# Mutating a minibinder against a Sphingomonas RelE/ParE toxin

The target is a type II toxin-antitoxin system RelE/ParE family toxin from Sphingomonas.

Target sequence: MKDIRWAKLATDDVEAIERWYRGVDQELAAKMLDRIVSSTRLLSDHALAGPIELYGTRRKRRVAGTPYNLFYRVTGDHVRVLRVLHHAQDQSRR

Starting minibinder: MSEEERRRREERAKRARPFMAVLALQKRFDRVEASGGSASSEEELRSIIREIEEEMERARSEGVDVSFLENLLEQVKTRLAAVLARQ

Computed backbone of the complex, before any changes:
């Protein structure tokens, strides 16, 4: 439905996540990426379901089964993924 | 250890590859967008398109969804068309 676009910081976040988990276990890295992909595809259909953060138009959606959140913004015809952060980083980077 | 687990592991790896390619190619496309359009932009845009198409062919041969690659391909082709129209 809506196109997905990736901000540079979001691409850096995912690449860092992949690198971190690949250093531990290549299979775990693939699982994490698969969950990020699945959650991102849901944004095409359900972007407005995620709660708006208190201080802006940025929305947050948990990546199911992981400690990560997708942070994104919805515009007319696309969703821009802004960041993919571990929930602990989320708190420190308000 | 089981053959089912090994197969699932391989299938997840197959899905991960085109997604990581999309992210890398998005960054290359963003760099071209920031550079303001030139003759070298046309060649880089054509190169990005070729790489997207190669990744799509590989993903399709493995039965993997190509929708992220298709989405990016459309964006890059639209930009190339705009660059060519100014020539």
């Amino acid at each position: 439905m809506k196109d997905i676009r990736w901000a540079k910081l979001a691409t850096d976040d995912v690449e860092a996540i992949e690198r971190w988990y690949r250093g531990v276990d290549q299979e775990l890295a693939a699982k994490m990426l698969d969950r990020i992909v699945s959650s991102t595809r849901l944004l095409s259909d359900h972007a407005l379901a995620g709660p708006i953060e208190l201080y802006g138009t940025r929305r947050k959606r948990r990546v199911a089964g992981t400690p990560y959140n997708l942070f994104y913004r919805v515009t007319g015809d696309h969703v821009r993924v802004l960041r993919v952060l571990h929930h602990a980083q989320d708190q420190s980077r308000r | 250890m089981s053959e089912e687990e090994r197969r699932r592991r391989e299938e997840r790896a197959k899905r991960a590859r085109p997604f990581m390619a999309v992210l890398a190619l998005q960054k290359r496309f963003d760099r071209v967008e920031a550079s303001g359009g030139s003759a070298s932009s046309e060649e880089e845009l054509r190169s990005i398109i070729r790489e997207i198409e190669e990744e799509m062919e590989r993903a399709r041969s493995e039965g993997v969804d190509v929708s992220f690659l298709e989405n990016l391909l459309e964006q890059v082709k639209t930009r190339l068309a705009a660059v060519l129209a100014r020539q």

All structures here are computer models, and every effect on binding is predicted from them rather than measured.

## Design 1: p.Phe68Asn

The mutation p.Phe68Asn likely makes the binder looser than the starting design, which remains the running best. In the binder's third helix, Phe68 rests against target Ile4, Val37, Thr40 and Arg41. The small, polar asparagine holds none of these contacts, probably leaving a largely hydrophobic patch uncovered.

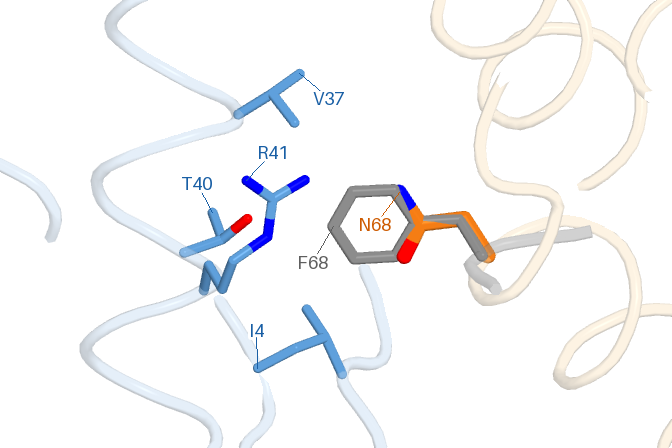
Close-up of p.Phe68Asn with target Ile4, Val37, Thr40 and Arg41, showing the old side chain in gray, the new one in orange and target residues in blue. Only one of the repeated predictions is pictured each time, with dashes for its possible hydrogen bonds; only those that persist from model to model count as bonds in the text.

## Design 2: p.Glu74Arg

In simulations of the complex, the p.Glu74Arg variant is predicted to bind more favorably than the running best and takes its place. Glu74, also in the third helix, sits near the like charge of target Asp3. Arginine turns that apparent repulsion into a salt bridge.

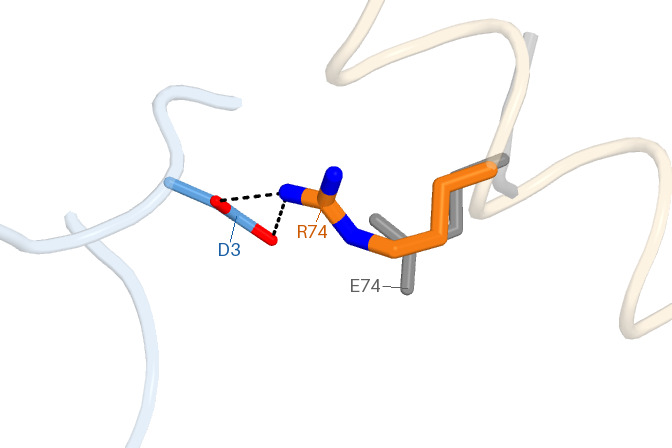
Close-up of p.Glu74Arg with target Asp3.

## Design 3: p.Arg9Leu

The predicted effect of p.Arg9Leu on binding is unfavorable, so Arg9 stays. This first-helix arginine lies against target Glu27, and leucine does too, but without a positive charge to complement the acid. That may explain the decline, though binder Phe19 also loses touch with target Leu33 as binder Ala16 gains it.

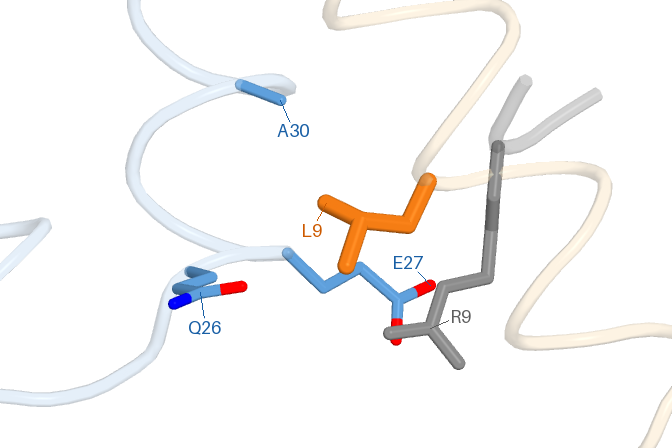
Close-up of p.Arg9Leu with target Gln26, Glu27 and Ala30.

## Design 4: p.Ala16Lys

Owing to p.Ala16Lys, the modelled complex strengthens, and this design becomes the running best. Ala16, in the first helix, only grazes target Leu33. The longer lysine lies against target Leu33 and Glu18 and forms a salt bridge with the latter. These gains seem to outweigh its proximity to the positive target Arg22.

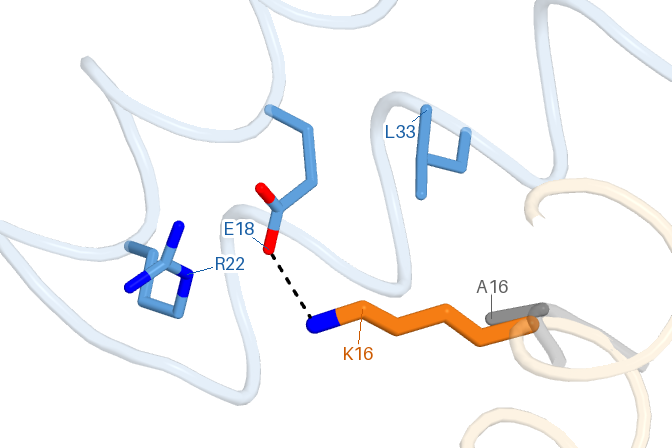
Close-up of p.Ala16Lys with target Glu18, Arg22 and Leu33.

## Design 5: p.Gln26Glu

The mutation p.Gln26Glu likely leaves the binder neither tighter nor looser, and is not adopted. Gln26, in the first helix, touches target Trp6 and Thr11 and hydrogen-bonds to the Trp6 backbone. Glutamate keeps the Trp6 interactions and trades Thr11 for a salt bridge with target Arg5, which binder Phe29 now also touches. A new salt bridge need not bring a net gain.

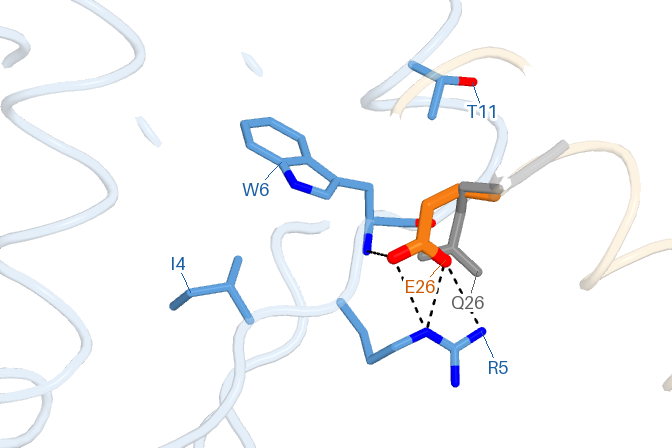
Close-up of p.Gln26Glu with target Ile4, Arg5, Trp6 and Thr11.

## Design 6: p.Arg12Glu

In simulations, the p.Arg12Glu variant is predicted to bind far less favorably than the running best and is dropped. Arg12, in the first helix, forms a salt bridge with target Glu27 and leans on target Ala30 and Lys31. Glutamate instead sets one acid against another, the probable source of the penalty. Contacts from binder Arg9 to target Glu27 and binder Lys16 to target Glu18 also loosen.

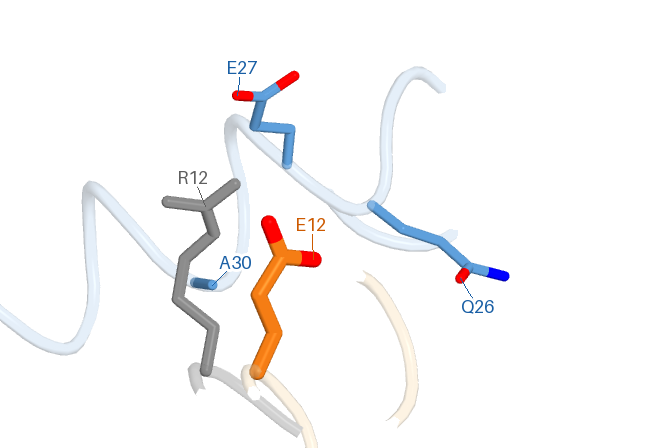
Close-up of p.Arg12Glu with target Gln26, Glu27 and Ala30, with the old binder laid onto the new pose.

## Design 7: p.Leu23Trp

For p.Leu23Trp, the predicted effect is strongly unfavorable, and Leu23 is retained. This first-helix leucine nestles among target Trp6, Thr11 and Val14. The tryptophan variant cannot be placed reliably on the target, so its contacts are unknown. The large indole ring may simply not fit.

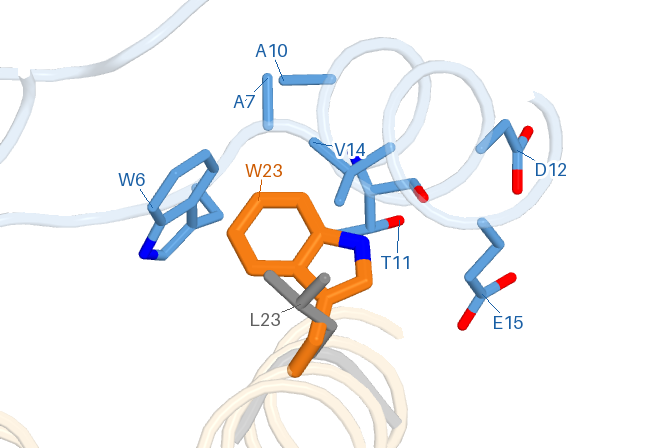
Close-up of p.Leu23Trp with target Trp6, Thr11, Val14 and their neighbours, with the variant laid onto the earlier pose.

## Design 8: p.Arg12His

With p.Arg12His, the modelled complex weakens, so the running best stands. Histidine touches target Glu27 and Ala30 but lacks arginine's salt bridge. Binder Arg8 steps in to pair with Glu27, while binder Arg9 loses contact. Together with Design 6, this suggests that position 12 benefits from a positive charge: removing it costs something, and reversing it costs more.

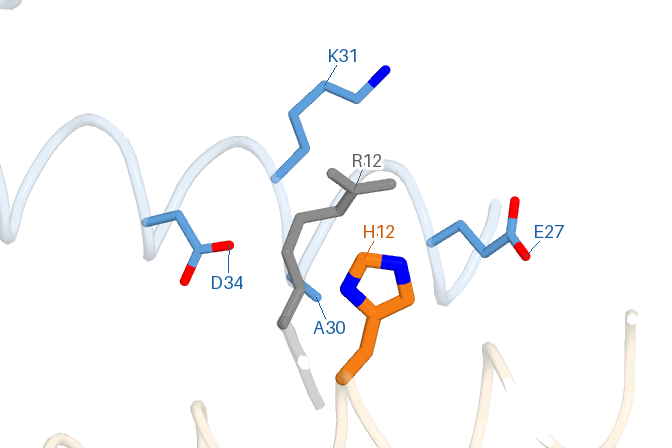
Close-up of p.Arg12His with target Glu27, Ala30, Lys31 and Asp34.

## Design 9: p.Lys27Glu, p.Phe68Arg and p.Arg74Glu

Together, p.Lys27Glu, p.Phe68Arg and p.Arg74Glu likely make a much looser binder, and none is kept. In the running best, binder Lys27 forms salt bridges with target Asp12 and Glu15, Phe68 covers the patch around target Val37, and Arg74 pairs with target Asp3. The variant has no dependable binding geometry. Acids facing acids and a charge on a hydrophobic patch are all plausible causes, but their shares cannot be separated.

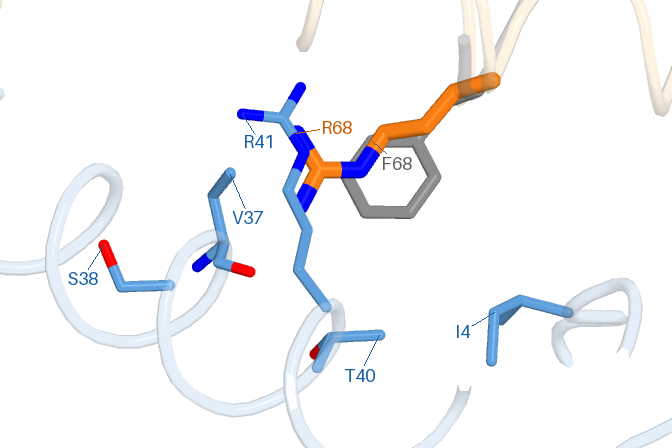
Close-up of p.Phe68Arg with target Ile4, Val37, Thr40 and Arg41, with the variant laid onto the earlier pose.

## Design 10: p.Glu33Asp

In simulations, the p.Glu33Asp variant is computed to bind about as favorably as the running best, which is kept. Glu33, in the first helix, forms a salt bridge with target Arg5, while the shorter aspartate makes no lasting contact. That bridge appears to contribute little.

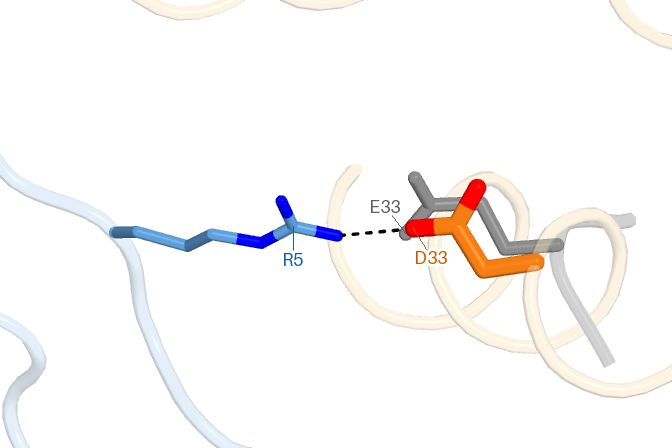
Close-up of p.Glu33Asp with target Arg5.

## Design 11: p.Lys16Glu, p.Gln26Leu and p.Gln75Tyr

The combination of p.Lys16Glu, p.Gln26Leu and p.Gln75Tyr is predicted to be strongly unfavorable and is set aside. It reverses the charge that pairs with target Glu18 and replaces glutamines that hydrogen-bond to the backbone of target Trp6 and Ile4, respectively. The variant's position on the target is uncertain, and no single mutation can be blamed.

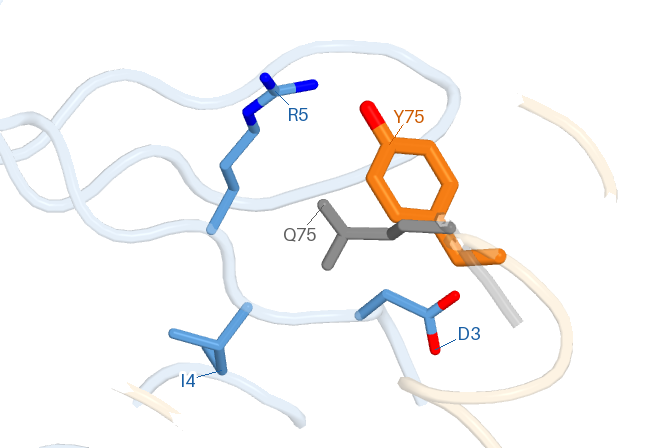
Close-up of p.Gln75Tyr with target Asp3, Ile4 and Arg5, with the variant laid onto the earlier pose.

## Design 12: p.Arg15Tyr, p.Phe68Tyr and p.Arg74Gln

Owing to p.Arg15Tyr, p.Phe68Tyr and p.Arg74Gln, the modelled complex weakens greatly, and the running best is unchanged. Binder Arg15 and Arg74 form salt bridges with target Asp34 and Asp3, respectively, which neutral replacements cannot do. Tyrosine at 68 adds a hydroxyl to a ring that rests on a mostly nonpolar patch. Any of these could matter, and no trustworthy model emerges to distinguish them.

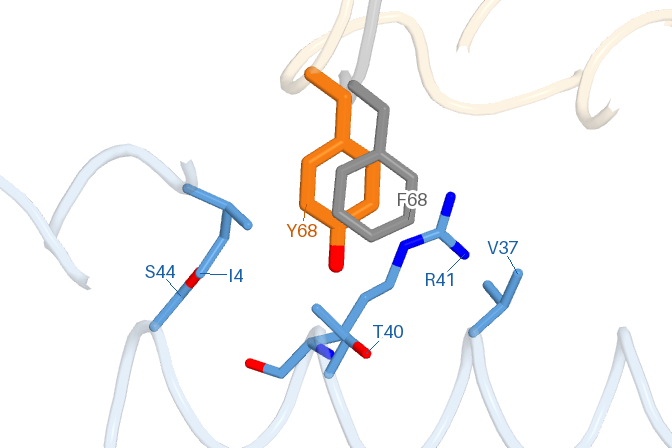
Close-up of p.Phe68Tyr with target Ile4, Val37, Thr40 and Arg41, with the variant laid onto the earlier pose.

## Design 13: p.Phe68Met

The mutation p.Phe68Met likely makes the binder neither tighter nor looser, so phenylalanine stays. Methionine keeps the contact with target Val37 but gives up Ile4, Thr40 and Arg41. Since asparagine fares worse in Design 1, hydrophobic cover over Val37 seems to matter more than an aromatic ring.

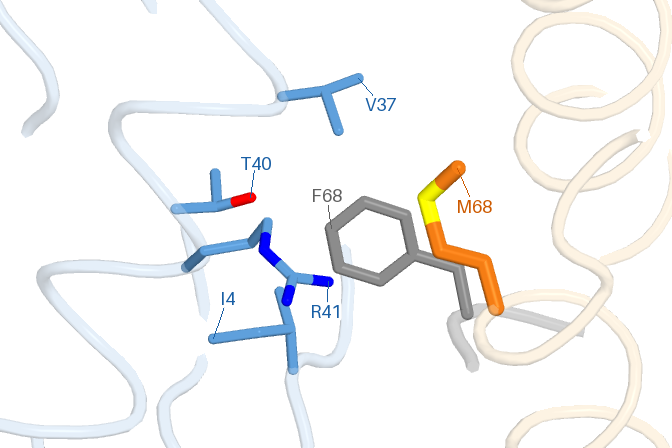
Close-up of p.Phe68Met with target Ile4, Val37, Thr40 and Arg41.

## Design 14: p.Asp65Glu

In simulations, the p.Asp65Glu variant is predicted to bind about as well as the running best and is not carried forward. Asp65, in the loop before the third helix, lies against target Arg41 and forms a salt bridge with it. Glutamate sits less snugly but preserves the bridge, so either acid appears to serve.

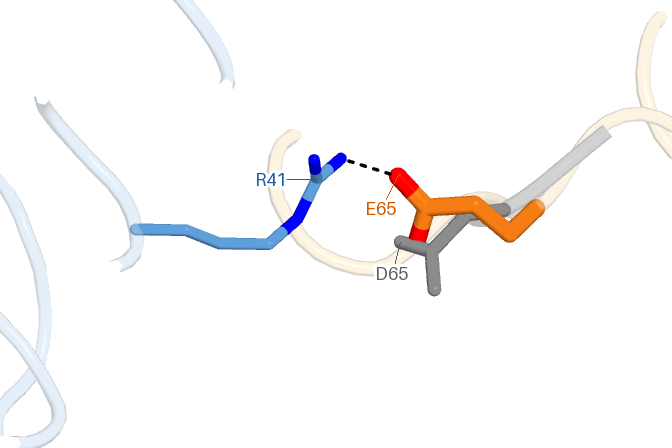
Close-up of p.Asp65Glu with target Arg41.

## Design 15: p.Phe68Leu, p.Asn71Asp and p.Gln75Trp

The combination of p.Phe68Leu, p.Asn71Asp and p.Gln75Trp is predicted to be favorable and becomes the running best. All lie in the third helix. Leu68 retains target Ile4 and Val37 while releasing Thr40 and Arg41. Asp71 keeps asparagine's hydrogen bond to the target Ile4 backbone and adds close contact with that residue, though it brings a negative charge near target Asp3. Trp75 gives up glutamine's hydrogen bond to the same backbone and lies against target Arg5, a pairing that often suits aromatic rings.

The first helix adjusts too. Binder Lys16 gains contact with target Ala30, and binder Lys27 replaces Met20 against target Glu15. Binder Leu23 slips off target Trp6, and binder Gln26 loses its hydrogen bond there. The gain belongs to the set, since no mutation is isolated.

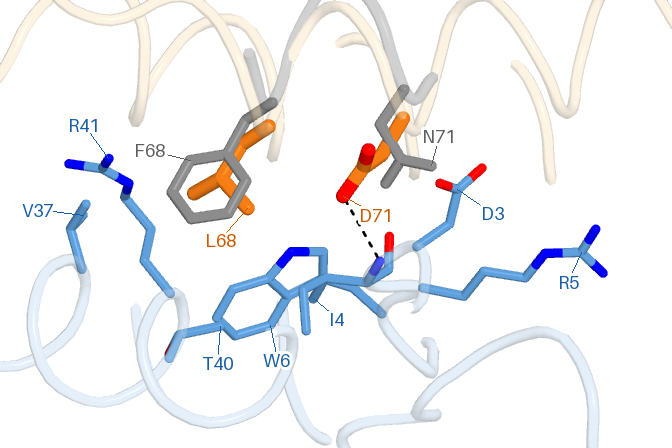
Close-up of p.Phe68Leu and p.Asn71Asp with target Asp3, Ile4, Arg5, Trp6, Val37, Thr40 and Arg41.

## Design 16: p.Val76Ala

With p.Val76Ala, the modelled complex holds much as before, and Val76 is kept. Neither side chain at this third-helix position engages the target, which fits the lack of effect.

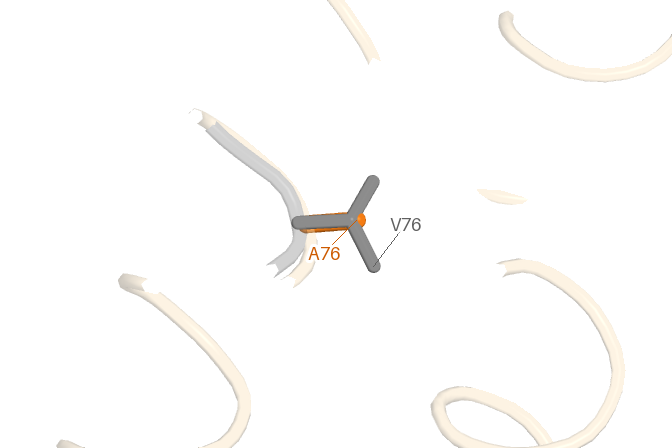
Close-up of p.Val76Ala, with no target residue near enough to draw.

## Design 17: p.Gln26Glu

On the present running best, p.Gln26Glu likely makes a much looser binder and is rejected. As in Design 5, glutamate trades target Thr11 for a salt bridge with target Arg5 and hydrogen-bonds to the target Trp6 backbone. Binder Met20, Leu23 and Phe29 gain contacts, while binder Lys27 loosens from target Glu15 and binder Asp71 from target Ile4.

These contacts do not explain so large a drop. Glu26 may be incompatible with the mutations from Design 15, perhaps because Trp75 now also occupies target Arg5. A neutral result in one background need not transfer to another.

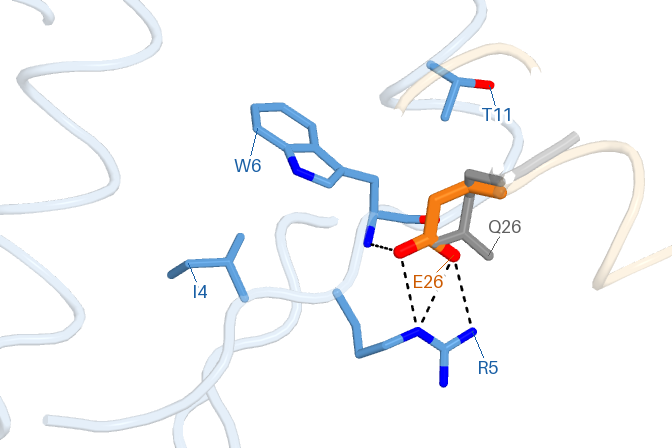
Close-up of p.Gln26Glu with target Ile4, Arg5, Trp6 and Thr11.

## Design 18: p.Arg79Gln

In simulations, the p.Arg79Gln variant is computed to bind about as favorably as the running best, so Arg79 remains. Neither residue at this third-helix position makes a stable target contact, and the charge seems dispensable.

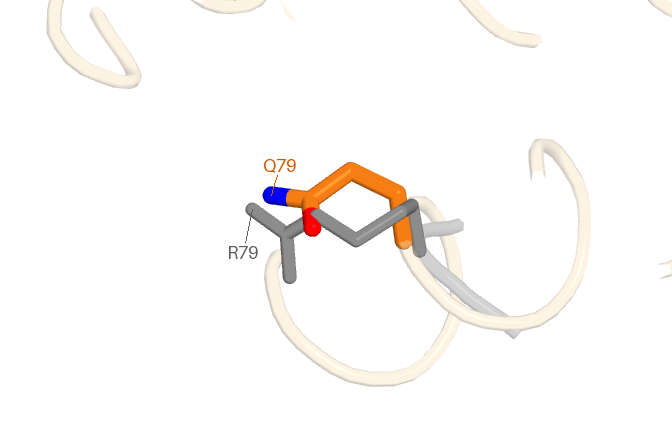
Close-up of p.Arg79Gln, with no target residue near enough to draw.

## Design 19: p.Ala39Pro

The mutation p.Ala39Pro has essentially no predicted effect and is not adopted. Proline can disrupt helices, but it appears tolerated at this second-helix position, where neither residue engages the target.

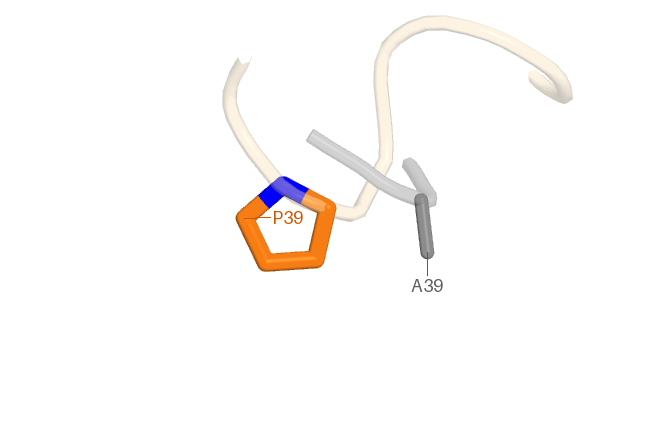
Close-up of p.Ala39Pro, with no target residue near enough to draw.

## What the target wants from a binder

The overall best is Design 15, which carries p.Ala16Lys, p.Phe68Leu, p.Asn71Asp, p.Glu74Arg and p.Gln75Trp. It is predicted to bind far better than the starting design, with a confidently modelled interface.

Final sequence: MSEEERRRREERAKRKRPFMAVLALQKRFDRVEASGGSASSEEELRSIIREIEEEMERARSEGVDVSLLEDLLRWVKTRLAAVLARQ

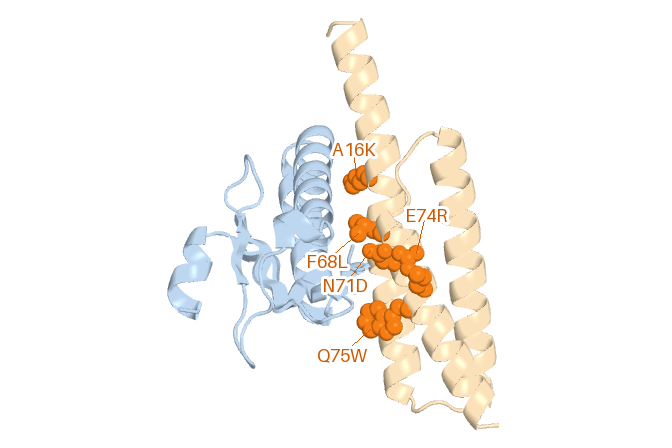
The whole final complex, with the target in pale blue, the binder in pale orange and side chains that differ from the start as orange spheres.

The predictions favor a hydrophobic center. Binder Phe19, Met20 and Leu23 together cover target Trp6, Val14, Leu33, Ile36 and Val37, although only Leu23 is probed by mutation. Binder position 68 suits a nonpolar side chain over target Val37, whether phenylalanine, methionine or, in the final combination, leucine.

Around this center, they favor positive binder residues facing target acids: Arg9 and Arg12 at Glu27, Lys16 at Glu18, and Arg74 at Asp3. Binder Arg15 and Lys27 likewise pair with target Asp34 and Glu15, but are changed only in combinations. Either acid at binder position 65 complements target Arg41, while binder Asp71 and Trp75, supported only alongside Leu68, meet the target strand at Ile4 and Arg5.

The predictions argue against a bulky tryptophan at binder position 23, a small polar residue at 68, loss of the positive charge at 9, 12 or 74, and glutamate at 26 in the final background.